# Fitting a helical minibinder to a MarR-type protein

The starting design is a 66-residue minibinder that rests its second and third helices against an HTH marR-type domain-containing protein from Pseudoclostridium thermosuccinogenes. Every structure and outcome here is a computational prediction, untested by experiment.

Target sequence: MDTIDNAEITEELMDLIPQLNKLFYHSIERTDSCLLPPTHMRVLITLIKCGTMNVTNIAGHMGIQRQQLTKILDTLSDKKLICRTENPENRRLILISITEEGKSYIKNMIRKKAEIFSEFLNTLTDEDKKTLMRSIQILKSHLVKERLLPML

Starting binder: FMEEVRQALLRLAREVTDVEEYVARFLKLEAELQEKVPPGDYLRFFDYAWEANRAFFKKDREARRQ

This is the structural model for those sequences.
Amino acid sequence: MDTIDNAEITEELMDLIPQLNKLFYHSIERTDSCLLPPTHMRVLITLIKCGTMNVTNIAGHMGIQRQQLTKILDTLSDKKLICRTENPENRRLILISITEEGKSYIKNMIRKKAEIFSEFLNTLTDEDKKTLMRSIQILKSHLVKERLLPML
Amino acid sequence: FMEEVRQALLRLAREVTDVEEYVARFLKLEAELQEKVPPGDYLRFFDYAWEANRAFFKKDREARRQ
Repeated sequence: MDTIDNAEITEELMDLIPQLNKLFYHSIERTDSCLLPPTHMRVLITLIKCGTMNVTNIAGHMGIQRQQLTKILDTLSDKKLICRTENPENRRLILISITEEGKSYIKNMIRKKAEIFSEFLNTLTDEDKKTLMRSIQILKSHLVKERLLPML
Repeated sequence: FMEEVRQALLRLAREVTDVEEYVARFLKLEAELQEKVPPGDYLRFFDYAWEANRAFFKKDREARRQ
């Protein structure tokens, strides 16, 4: 087998990302069950993974401007998916926490994505599944060690 | 509005030649644009993102052959 160029692998990954997003959105849109933009879901996932955070830390973690984040938080608060509280030690600091409704929203989204993947995976042969699993394991192993995980 | 989104993505693909720079700038631009996309237009948005990536890498492959 000839050497595979890193640019070829990068191209395949960049080709795949929008197609996966399209797959998930097409299926969800037909069921009329997901109305949040992906960026809004990233805020909720960040809060699940990191716990209660102040606004500045969320913006830094996500790499977005505070003004953009504030609009997202307003939307999520209006939908009762997050709540704002004052830090008892510094009332100038506003703490953002995910609500039980927010956790439920993400849980349902993960379940729907898993169902879509299960339907797709059931169309694959056992050999294709083995190859896919190995490729995913390689990516996970190297992305964690090579600091590439935040890009995915 | 969605044509402006498409042209912004295509402009990035035309203007950048370095793969690492393109990936970084594409991910940032895509995230910024995605927030503004109406829910009914997400399928079209993802098609435009795919179009931009294909245009960039077609150009990159042709440049690498020279």

Helix 3 makes most of the contacts. Its Tyr42, Leu43 and Phe46 gather around the target's Tyr25, while Trp50, Asn53 and Phe57 follow the target helix back toward Glu11. From helix 2, Val23 and Phe26 cover the target's Met14, and Glu35 reaches the target's Gln68. Each variant is compared with the working design, the best one so far.

## Helix 2 and the Tyr25 patch

The first replacement, A31S, leaves predicted binding about the same. Neither alanine nor serine holds a steady contact from this helix 2 position, so the added hydroxyl has no evident partner.

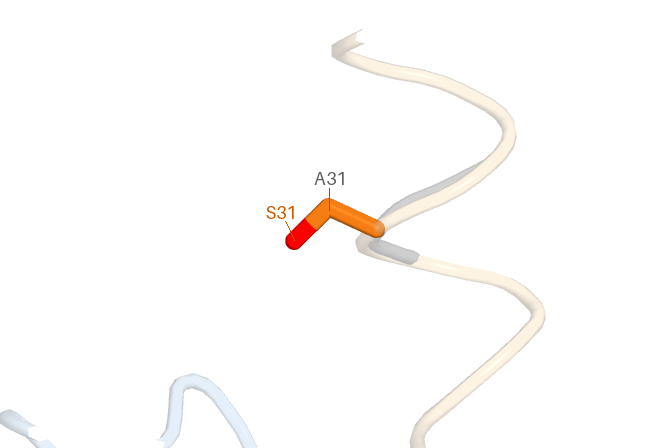
A31S, with the old binder laid onto the new pose and no target residue near enough to draw; close-ups show old side chains in gray, new ones in orange and target residues in blue. Only one of the repeated predictions is pictured each time, with dashes for its possible hydrogen bonds; some don't hold up in repeat predictions, and the text doesn't count them.

With V23Y, Y42V and F46L, computed binding goes down, and no reliable pose emerges. Two aromatic rings that lay against the target's Tyr25 become smaller side chains, while the valine on its Met14 becomes much bulkier. Lost packing or crowding could be responsible.

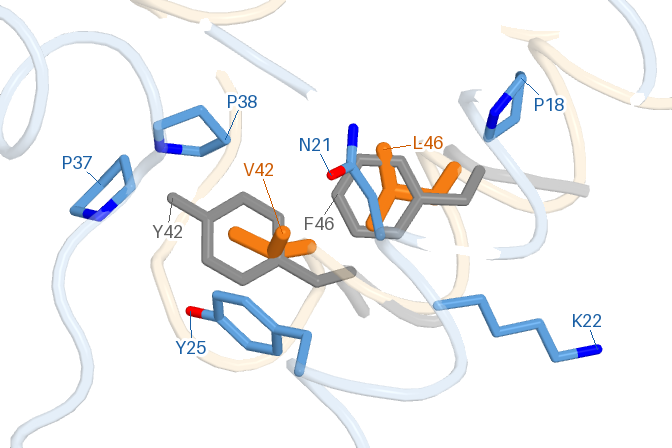
F46L and Y42V beside the target's Asn21, Lys22, Tyr25, Pro37 and Pro38.

## The charged end of helix 3

R64K makes no real difference to predicted affinity. The binder's Arg64 forms a salt bridge with the target's Asp5, whereas lysine finds no lasting partner. This peripheral bridge appears dispensable.

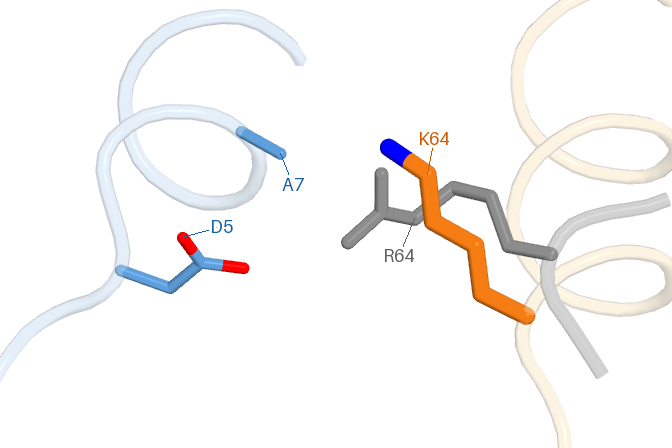
R64K near the target's Asp5 and Ala7.

One turn back along the helix, R61H also ranks level with the working design. The shorter, mostly neutral histidine gives up the salt bridge to the target's Glu11 at no apparent cost.

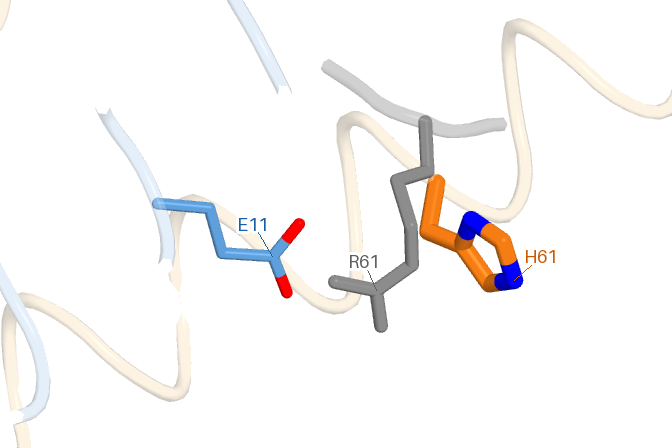
R61H and the target's Glu11.

The combination of F46E, F57Y and R61K is computed to be unfavorable, and its placement is uncertain. Glutamate puts a charge where a ring packed against the target's Asn21, Lys22 and Tyr25, a plausible penalty. The new hydroxyl at binder position 57, whose ring covered the target's Met14, may also matter.

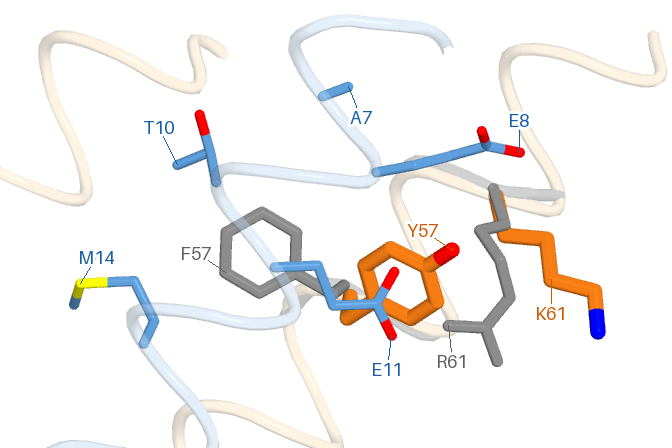
F57Y and R61K, laid onto the earlier pose, near the target's Thr10, Glu11 and Met14.

## Around Glu29 and Met14

L43S makes predicted binding much stronger. Leucine leaned on the target's Tyr25 and His26. Serine keeps the His26 contact and hydrogen-bonds to the target's Glu29 through both side chain and backbone. The binder's Tyr42 adds its own backbone bond to Glu29, and trades the target's Pro38 for Leu35 and Leu36.

A small polar residue probably lets the start of helix 3 settle against the carboxylate, which suits the free backbone NH groups of a helix's first turn. This variant becomes the working design.

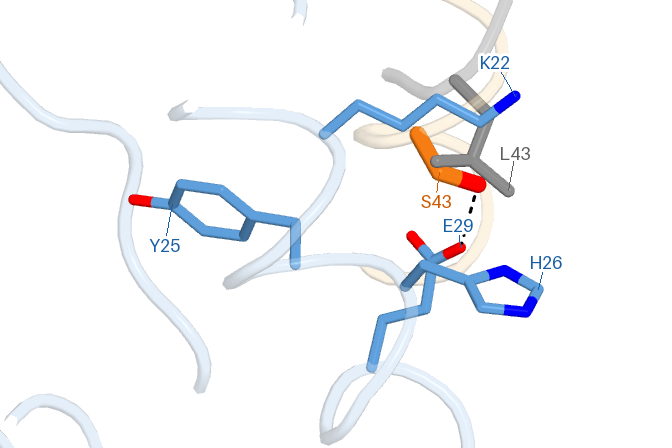
L43S among the target's Lys22, Tyr25, His26 and Glu29.

Predicted affinity decreases sharply with E32Q, S43F and R61V, which yield no trustworthy pose. The binder's Glu32 only grazed the target, and its Arg61 bridge was expendable earlier. That makes phenylalanine the leading suspect, since it is bulky and lacks serine's hydroxyl for the target's Glu29.

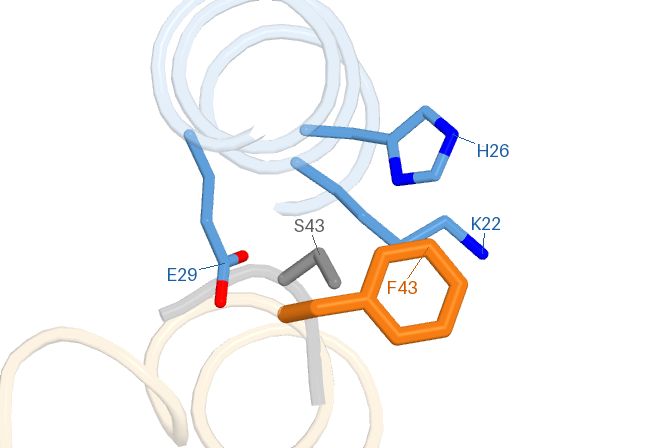
S43F beside the target's Lys22, His26 and Glu29.

V23T, R54P and R64L together also rank far lower, again without a dependable pose. Threonine brings polarity to the target's Met14, and leucine cannot pair with its Asp5. The binder's Arg54 had no steady contact, but proline in the middle of helix 3 could disrupt the helix itself.

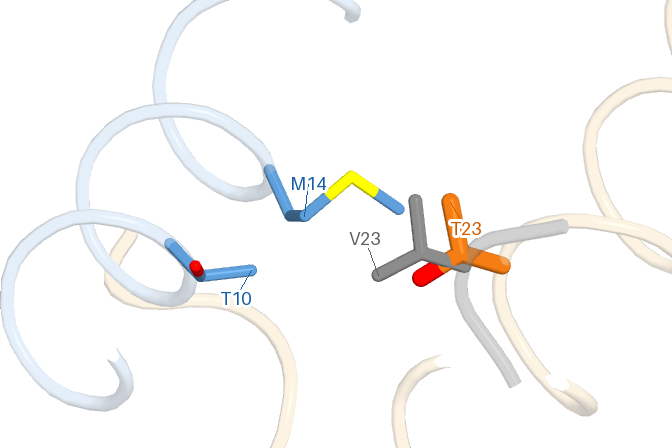
V23T, laid onto the earlier pose, near the target's Thr10 and Met14.

## The Pro37 loop and Gln68

For V19H, E35N and Y42L, predicted binding is weaker. Binder positions 19 and 35 make little contact before or after. Leucine at 42 touches the target's Tyr25 and Pro38 but loses tyrosine's contacts with Leu35, Leu36, Pro37 and Glu29. The binder's Ser43 also loses its side-chain bond to Glu29. Although the binder's Pro39 picks up some loop packing, it seems a poor substitute for the ring.

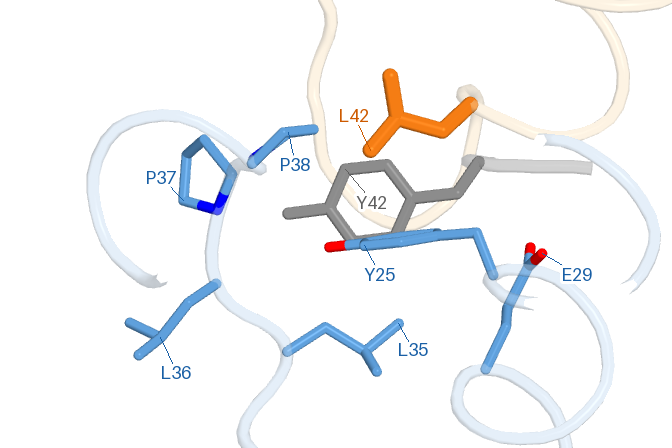
Y42L with the target's Tyr25, Glu29 and Leu35 through Pro38.

Computed binding goes up with A31S, E35G and R61K. The binder's Ser31 now hydrogen-bonds to the target's Gln68 through side chain and backbone, where alanine only brushed it. Glycine replaces a glutamate that by now sat loosely near Gln68, and lysine preserves the bridge to the target's Glu11.

A31S did nothing alone in the starting design, so its new bonds may depend on Ser43 or on the room glycine leaves. All three replacements are carried forward.

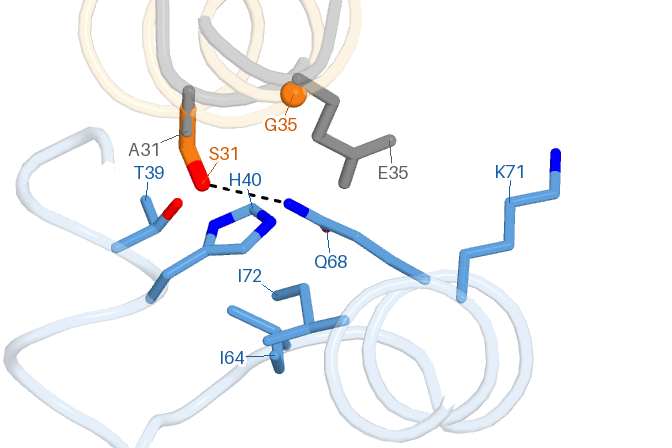
E35G and A31S near the target's Thr39, His40 and Gln68.

## Along the target's first helix and its flanks

L27F, D47N and F57N are computed to be strongly unfavorable as a set. The binder's new Phe27 reaches the target's Met14, but Asn57 lets go of Met14 and Thr10, keeping to Glu11 with a new hydrogen bond to its backbone. Asn47 reduces the salt bridge with the target's Lys22 to a neutral hydrogen bond, and the binder's Lys61 bridge disappears. The new bonds apparently cannot repay the lost packing and charge pairing.

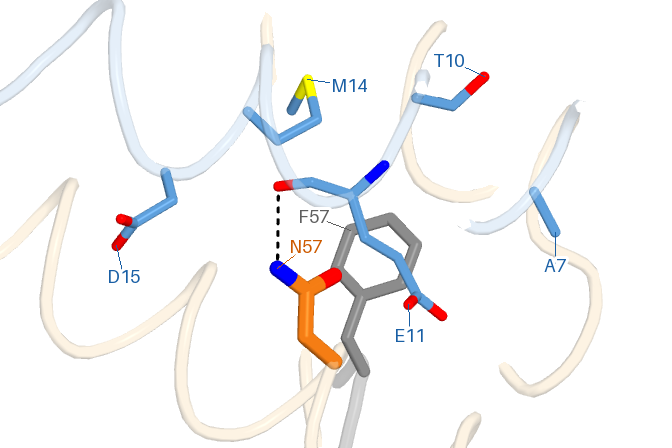
F57N beside the target's Thr10, Glu11 and Met14.

Predicted affinity holds steady with Q34E, D60F and K61R. Glutamate keeps glutamine's contacts with the target's Pro37 and Pro38 and adds a bond to Thr39. Phe60 reaches the target's Ala7, and Arg61 retains the Glu11 bridge, while the binder's Phe46 slips off Pro18. The extra contacts bring no net gain, and the working design stays.

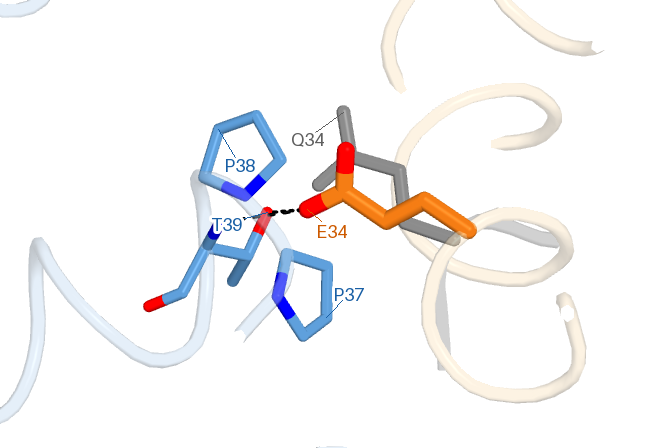
Q34E against the target's Pro37, Pro38 and Thr39.

Computed binding goes down steeply with S31P, Q34L and S43E. Proline gives up the hydrogen bonds to the target's Gln68, and leucine loses the one to Thr39. Glutamate at binder position 43 bonds to the target's His26 but places its negative charge close to Glu29. Each change could contribute.

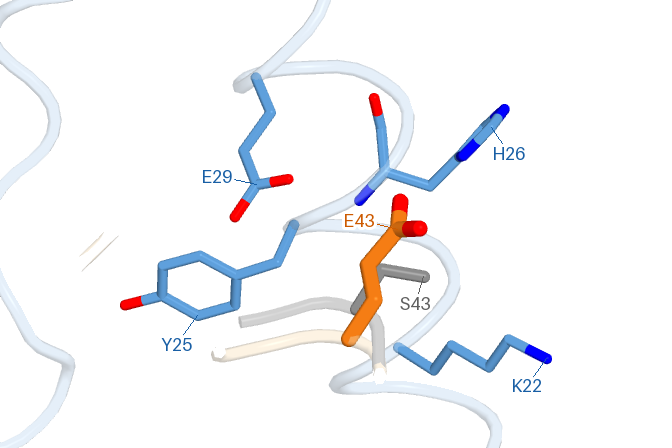
S43E near the target's Lys22, Tyr25, His26 and Glu29.

The variant carrying F26Y, W50A and R64K ranks higher and becomes the working design. Tyrosine stays on the target's Met14, now joined by the binder's Tyr22. Alanine surrenders tryptophan's packing and its hydrogen bond to the target's Asp15, but the binder's Arg54 forms a salt bridge there instead. Lys64 again drops the Asp5 bridge. Removing the large ring may make room for Arg54, though no variant isolates that effect.

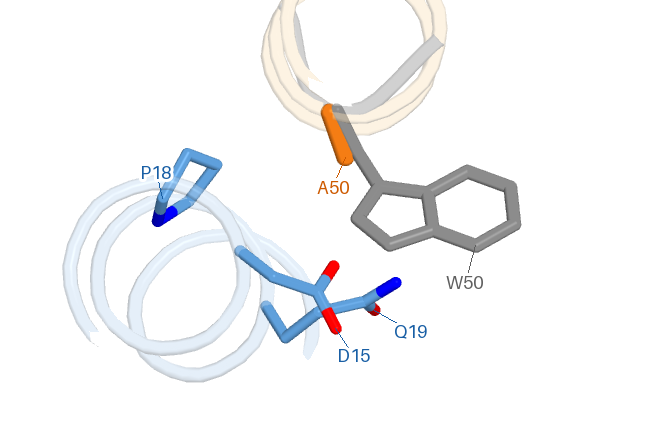
W50A opposite the target's Asp15, Pro18 and Gln19.

R54K leaves predicted binding essentially unchanged and is not kept. Lysine only skims the target's Asp15, while the binder's Ala49 regains contact with Pro18. The arginine bridge alone is therefore unlikely to explain the preceding gain.

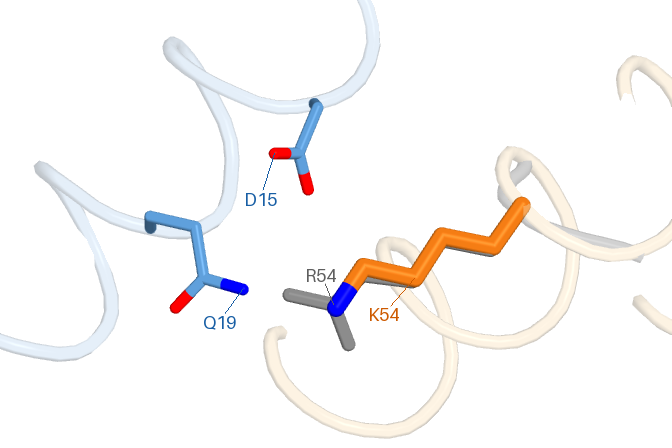
R54K near the target's Asp15 and Gln19.

With Y42W, K61R and K64I, predicted affinity decreases greatly. Tryptophan keeps the backbone bond to the target's Glu29 but exchanges Leu35 and Leu36 for Pro38. Arg61 still pairs with the target's Glu11, and position 64 remains marginal. The whole binder shifts, with its Tyr22, Val23 and Tyr26 leaving Met14 as helix 2 moves toward the target's Met151. The larger ring may drive that movement.

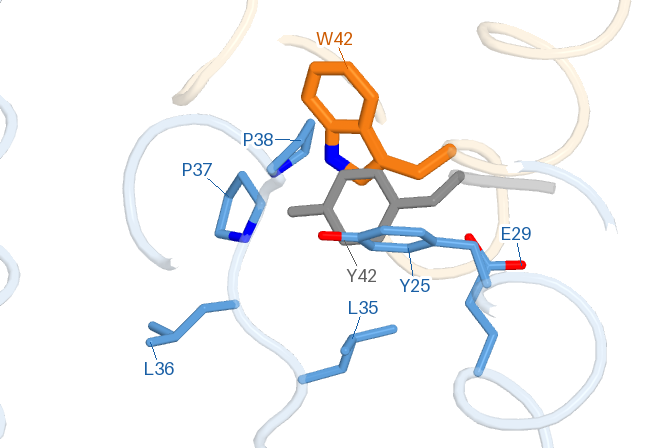
Y42W with the target's Tyr25, Glu29 and Leu35 through Pro38.

## What the target asks of a binder

The best design overall carries F26Y, A31S, E35G, L43S, W50A, R61K and R64K. It ranks far higher than the start, with a confidently predicted interface.

Final binder: FMEEVRQALLRLAREVTDVEEYVARYLKLESELQGKVPPGDYSRFFDYAAEANRAFFKKDKEAKRQ

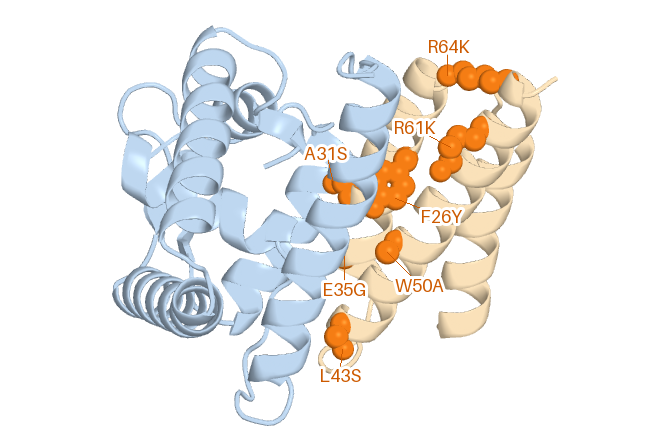
The final complex, with the target in pale blue, the binder in pale orange and the changed side chains as orange spheres.

The predictions most clearly favor a small hydrogen-bonding residue at binder position 43, facing the target's Glu29. Around it they favor Tyr42 and Phe46 on the target's Tyr25 and nearby surface, and a hydrophobic cover for Met14 from the binder's Tyr22, Val23, Tyr26 and Phe57. The favored polar pairings, binder first, are Ser31 with Gln68, Gln34 with Thr39, Asp47 with Lys22, and Asn53 with the Met14 backbone.

Position 50 needs no large ring, and the salt bridges from binder positions 54, 61 and 64 each look optional. The models argue against bulk or negative charge at 43, resizing Tyr42, losing the rings at 46 and 57, and proline within the contacting helices, though most of these cautions rest on replacements made in combination.